Mutations in a minibinder designed against HU-beta

The target is the DNA-binding protein HU-beta from Bacteroidales. Its binding site combines helical surfaces with a largely hydrophobic patch of strands, and the starting binder, 70 residues long, lays two helices across them.

Target sequence: MTITTCLVKFQIHSKMNNKELITELARSLDLPKEKISALLDATAKAMAEELSKGNSVNMQGFGVFESRRKDERVSVNPRTKIRTLIPPKQVVVFKPSNSLKDKVKQSNLHE

Starting binder: MKKELKLILMIQIVTIGGVIDKLEEAKKSGKSKLSKEELDNMIESLMIIMMNDAEALAEVMEEEAEEENQ

Predicted complex (target, then binder):
Amino acid sequence: MTITTCLVKFQIHSKMNNKELITELARSLDLPKEKISALLDATAKAMAEELSKGNSVNMQGFGVFESRRKDERVSVNPRTKIRTLIPPKQVVVFKPSNSLKDKVKQSNLHE
Amino acid sequence: MKKELKLILMIQIVTIGGVIDKLEEAKKSGKSKLSKEELDNMIESLMIIMMNDAEALAEVMEEEAEEENQ
Repeated sequence: MTITTCLVKFQIHSKMNNKELITELARSLDLPKEKISALLDATAKAMAEELSKGNSVNMQGFGVFESRRKDERVSVNPRTKIRTLIPPKQVVVFKPSNSLKDKVKQSNLHE
Repeated sequence: MKKELKLILMIQIVTIGGVIDKLEEAKKSGKSKLSKEELDNMIESLMIIMMNDAEALAEVMEEEAEEENQ
């Protein structure tokens, strides 16, 4: 089995697909499905453009999707003394805002 | 508060899925400043974030169901 089906694995884990999530968002926010879909697609497009340039994306009230370059390093096996070069990687890290952290904390600790 | 957290997680999951799709398109077109390997690494990172969000959403939905039964 290949890595190409990661989206299928994600759907199985969440038990909700993308269309179901958009429908529930539209119902909960009392907005047309088409408007929710268009807004989220525009957001995804803008984020993808910035991330593909190596830039970070700051979303006030949510957090930051940070594009980081992890530097090249050497790992040494303590038993064999064999050195392995770990190449640099470009990764995305999500750092939630203090506002989002507070909302999560409130939902878990009180009421 | 649980309703707001649920909505936030749902928005983030759909948005990240869209970002992944668009990064895969950029990889195929070759128009990105990042290499195909760098784009693949970023996509993998985003899939991990989305999976964590899906786990959190499942927990919120399970807690909602339990509260309604009380």

All structures and binding effects described here, however plausible, are predictions and not measurements. Each step mutates the current lead, initially the starting binder, and is compared with it. Target residues are identified as such, and all others belong to the binder.

1. The V19F+N41H variant is predicted to bind far less strongly than the current lead and is dropped. In the lead, V19 in helix 1 fits against target A44, M47 and A48, while N41 in helix 2 meets target K89. The variant has no reliable placement on the target. Phenylalanine may be too bulky for the valine's space, but its effect cannot be separated from the histidine's.

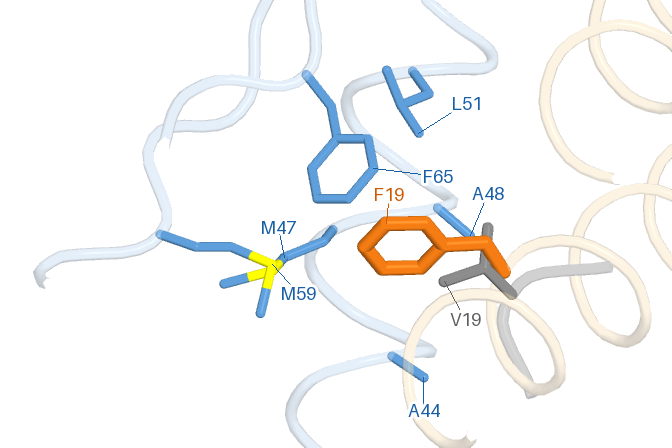
V19F near target A44, M47 and A48, with the old side chain gray, the new one orange and target residues blue. Only one of the repeated predictions is pictured each time, with dashes for its possible hydrogen bonds; the discussion ignores those that don't recur across predictions.

2. For K22Y+L34M, the computed binding verdict is an improvement, and the variant becomes the current lead. Y22 replaces the lysine's salt bridge to target D41 with a hydrogen bond and lies against target D41, A44, K45 and A48, a surface that plausibly suits a flat ring with a polar tip. In the loop, M34 keeps target S52 and exchanges target G54 for Q90. Either mutation could supply the gain.

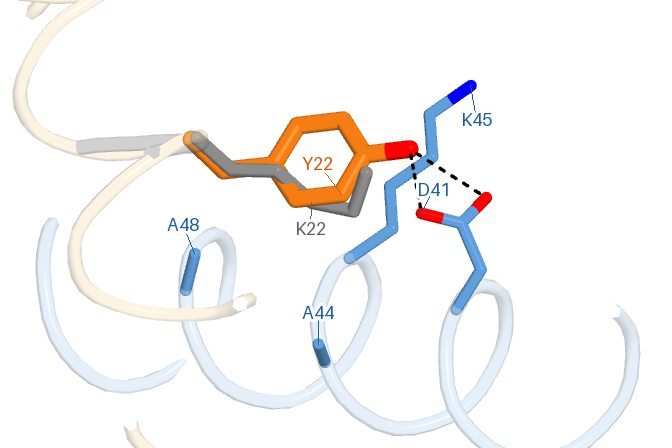
K22Y with target D41, A44, K45 and A48.

3. In silico, I16L+L23N should lower affinity sharply, so the lead stays. I16 normally touches target F65, and L23 covers target A48. The variant cannot be positioned with confidence. A polar asparagine or a differently branched leucine might disturb these nonpolar contacts of helix 1.

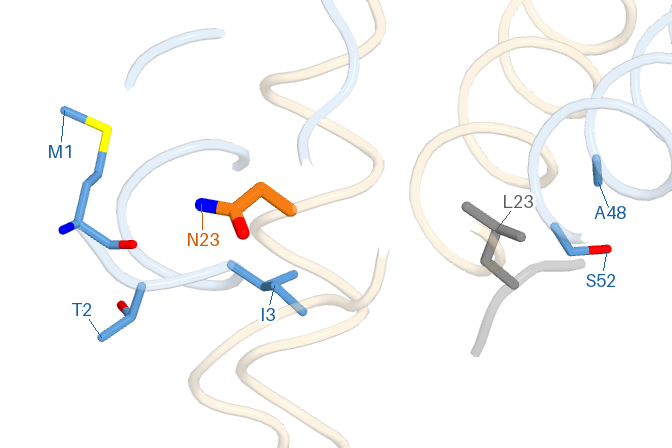
L23N near target A48 and S52, with the variant overlaid on the earlier pose.

4. The model estimates that I13M+I16Y greatly diminishes binding, and the pair is discarded. M13 still meets target F10 and L21, and Y16 still meets target F65. Elsewhere, Q12 loses target F65, and E4 and I8 lose packing against target K103. The larger tyrosine may crowd its neighbors, though the contacts do not clearly explain so large a drop.

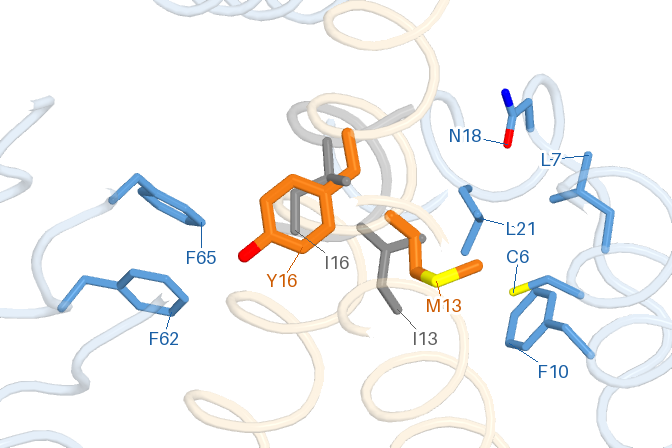
I13M+I16Y among target F10, L21, F62 and F65.

5. The L5R+M42L variant is expected to bind less strongly than the lead and is set aside. R5 only grazes target V104, which the leucine covered. L42 retains target V91 and V92 but loses target L51 and Q90, including a backbone hydrogen bond to the latter. Both mutations thin out hydrophobic packing, so either may contribute.

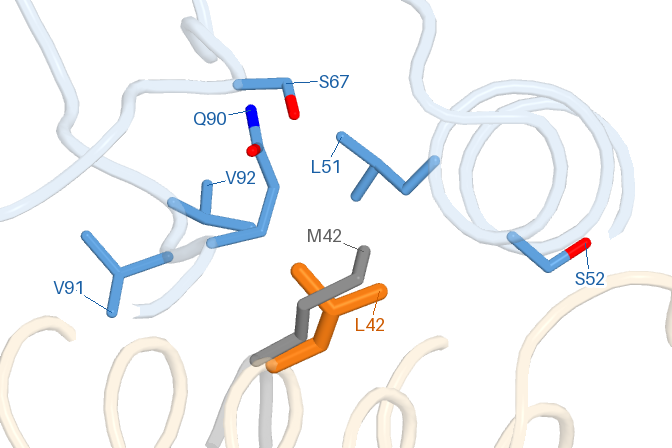
M42L with target L51, Q90, V91 and V92.

6. With L46R+A54F, predicted binding is much worse, and the lead is unchanged. In the lead's helix 2, L46 rests on target V92 and A54 on target F10. No dependable complex emerges for the variant. A charge beside valine, or a large ring in an alanine's space, could be responsible.

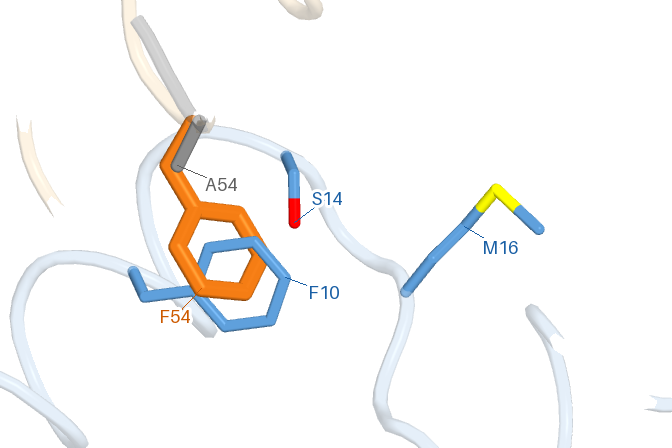
A54F near target F10, S14 and M16, with the variant overlaid on the earlier pose.

7. I13K should reduce affinity, according to the calculation, and is not kept. The isoleucine sits against target F10 and L21, whereas the lysine leaves both and merely brushes target S14 and N17. This single change suggests that position 13 benefits from a hydrophobic side chain.

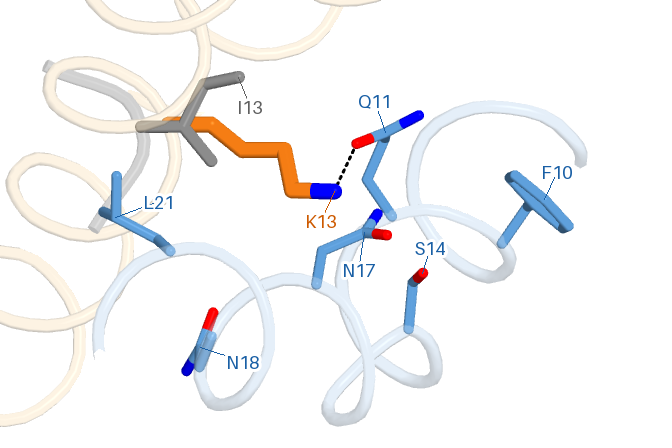
I13K with target F10, S14, N17 and L21.

8. By the model's estimate, Q12E+I49V weakens binding, so the lead stands. Q12 lies against target F65 and F94, while E12 meets target F62 and F65, bringing a probably unwelcome charge among aromatic rings. The shorter V49 keeps target F94 but no longer reaches target V92. Neither effect is isolated.

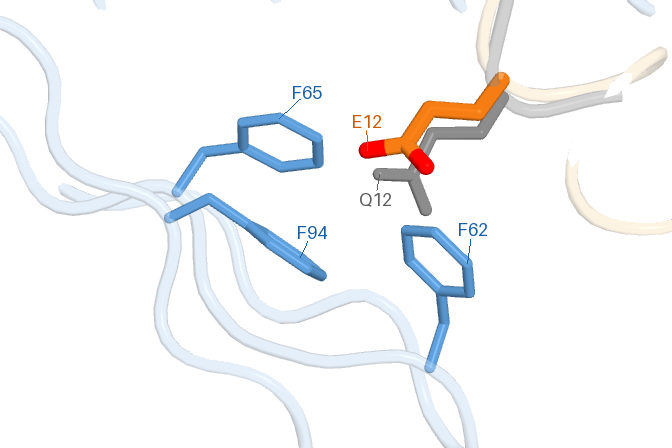
Q12E with target F62, F65 and F94.

9. The L23R+E63Q variant is computed to bind far more weakly than the lead and is dropped. Its position on the target is uncertain. E63 only skims target S107 and H110 in the lead, so losing the leucine over target A48 seems the likelier cause, although L23R is not tested alone.

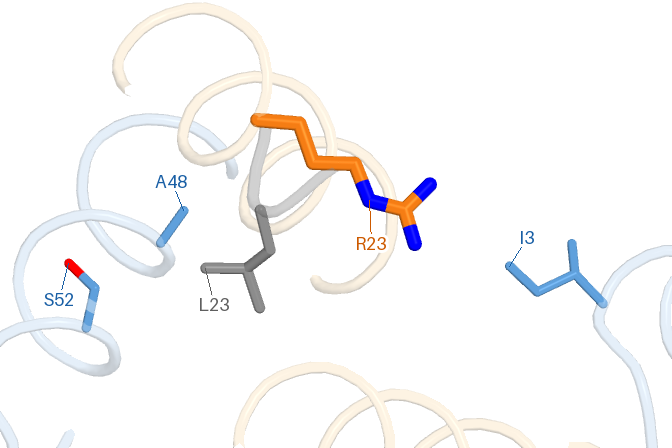
L23R near target A48 and S52, with the variant overlaid on the earlier pose.

10. For I49P, predicted binding holds about steady, and the lead is retained. P49 keeps target F94 and loses target V92, while L46 gains target F65 and Q12 loses target F65 and F94. Proline usually strains a helix, and the contacts do not explain its tolerance here. The result hints that losing target V92 was not the main cost in step 8.

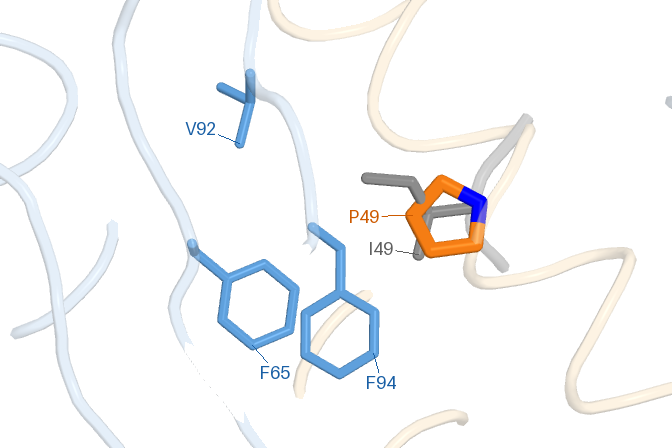
I49P with target F65, V92 and F94.

11. In silico, L57R should cut affinity severely, and it is not adopted. L57 scarcely contacts target L21, and R57 has no stable target partner. The binder shifts, with M10 leaving target E24 and L25 for E20. The leucine may therefore help hold the binder in shape or in position despite its minor direct contact.

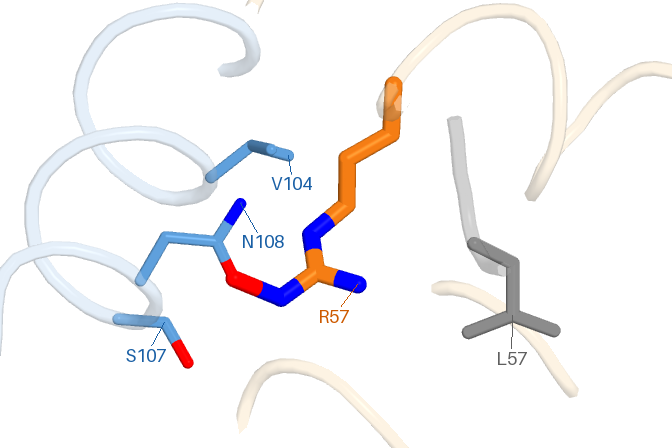
L57R near target V104, S107 and N108, with the old binder overlaid on the new pose.

12. The model indicates that Q12H+M34A diminishes binding, leaving the lead in place. H12 preserves the glutamine's contacts with target F65 and F94, but A34 reaches only target S52 and gives up target Q90. The shortened loop side chain is a possible cause, though L5 also loses target V104 and I8 loses target K103.

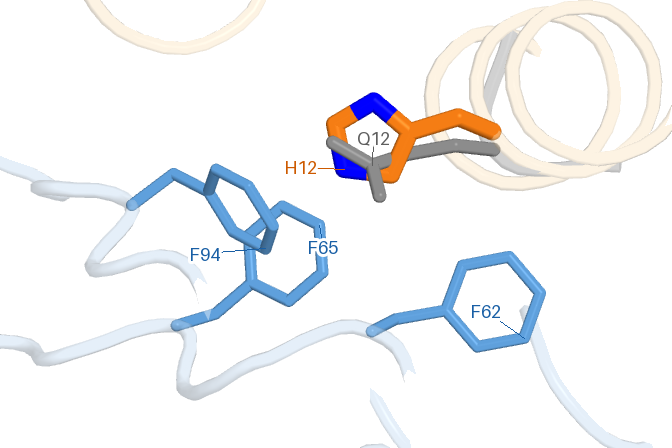
Q12H with target F62, F65 and F94.

13. The E38M+E59Q variant is predicted to bind more strongly and becomes the current lead. M38 lies against target Q90, as the glutamate did, but offers a nonpolar surface. Q59 reaches target L109, whereas E59 had no persistent contact. Removing these two charges from helix 2 may ease close packing, with the share of each unknown.

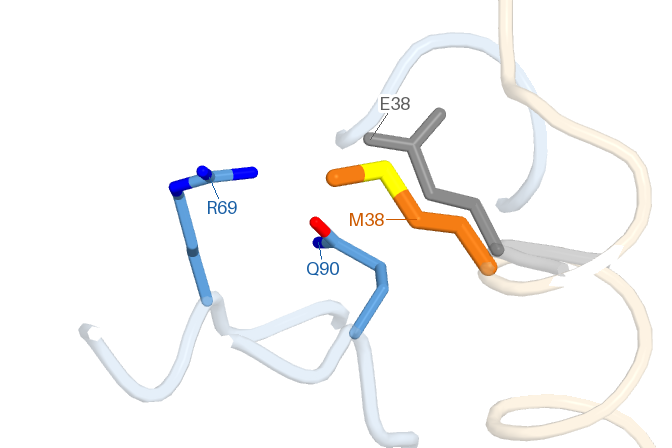
E38M with target R69 and Q90.

14. With E4V+L23M, computed binding worsens, and the pair is discarded. V4 still touches target K103 but cannot form the glutamate's salt bridge, and I8 loses the same lysine. M23 keeps target A48 and adds target L51. The missing charge pair may outweigh that addition, or methionine may simply fit less well.

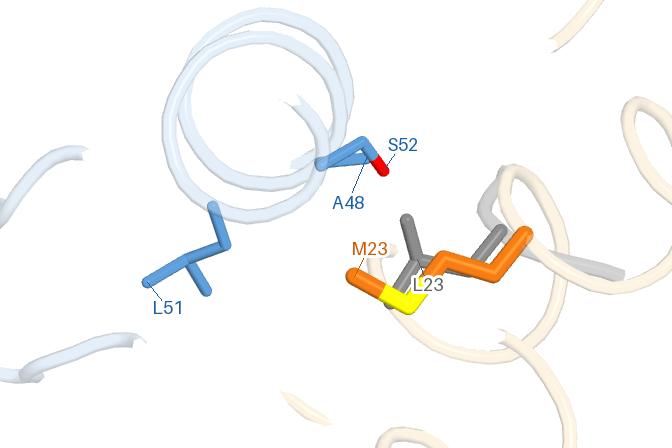
L23M with target A48, L51 and S52.

15. A56M should raise affinity in silico and is carried forward as the current lead. The alanine in helix 2 hardly reaches target L109, while methionine spans target V104 and L109. Filling this hydrophobic gap is the likely benefit, although a salt bridge also appears between K6 and target E24.

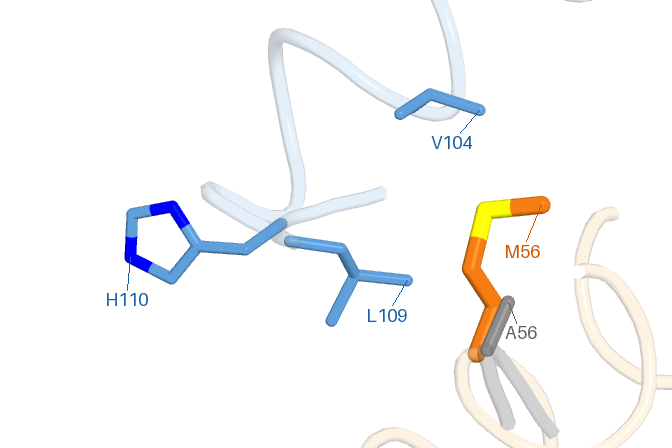
A56M with target V104, L109 and H110.

16. The model estimates that G18I+M34F leaves binding essentially unchanged, so the lead stays. I18 engages target L40, D41 and A44, where glycine made little contact. F34 adds target K53 and G54 to S52 and Q90, while Y22 loses target A44. The extra contacts bring no evident benefit, and the two mutations may offset each other.

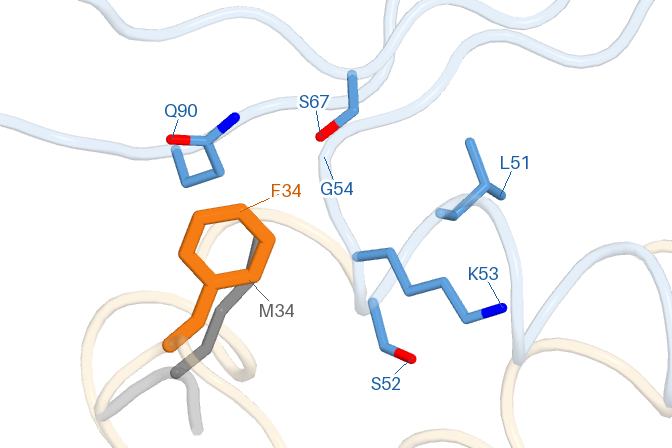
M34F with target S52, K53, G54 and Q90.

17. The M56F+Q59M variant is expected to bind less strongly than the lead and is not kept. F56 holds target V104 but loses target L109. M59 gives up both target L109 and the hydrogen bond that Q59 makes, in this lead, to the backbone of target H110. Together they appear to release the target's C-terminal tail.

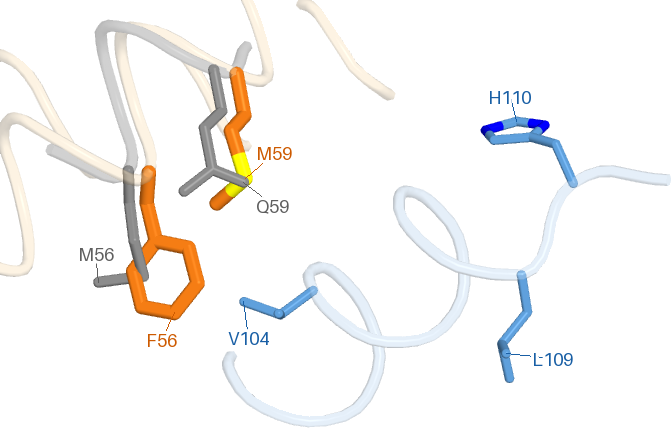
M56F+Q59M with target V104, L109 and H110.

The best design overall is that of step 15, carrying K22Y+L34M+E38M+A56M+E59Q. It is predicted to bind far better than the starting binder, and its interface is modelled with confidence.

Final binder: MKKELKLILMIQIVTIGGVIDYLEEAKKSGKSKMSKEMLDNMIESLMIIMMNDAEMLAQVMEEEAEEENQ

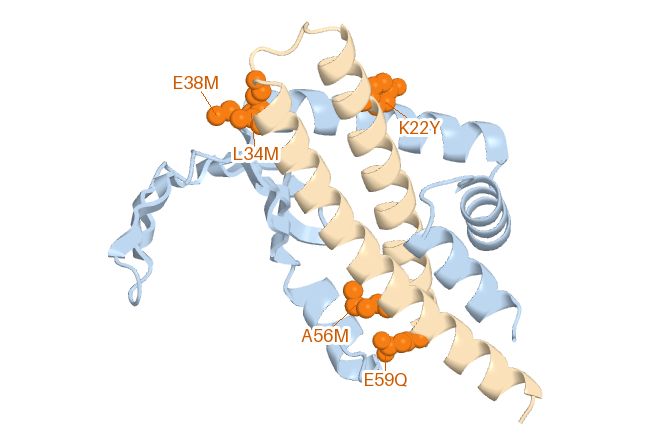
The final complex, with the target pale blue, the binder pale orange and side chains that differ from the start as orange spheres.

Against this target, the predictions favor a closely fitted hydrophobic interface with a few polar anchors. In helix 1, they favor I13 against target L21, I16 against target F65, and V19 and L23 around target A48, with uncharged Q12 among the target's phenylalanines. In helix 2, M42 and L46 cover the strand bearing target V92, and flexible M56 bridges target V104 and L109. M34 and M38 meet target Q90. The favored anchors are E4 to target K103, Y22 to target D41 and Q59 to the backbone of target H110.

The predictions argue against a positive charge at binder positions 13 and 57. Less certainly, because the mutations came in pairs, they disfavor charges at 5, 12, 23 and 46, aromatic rings at 16, 19, 54 and 56, and shorter side chains at 34 and 42.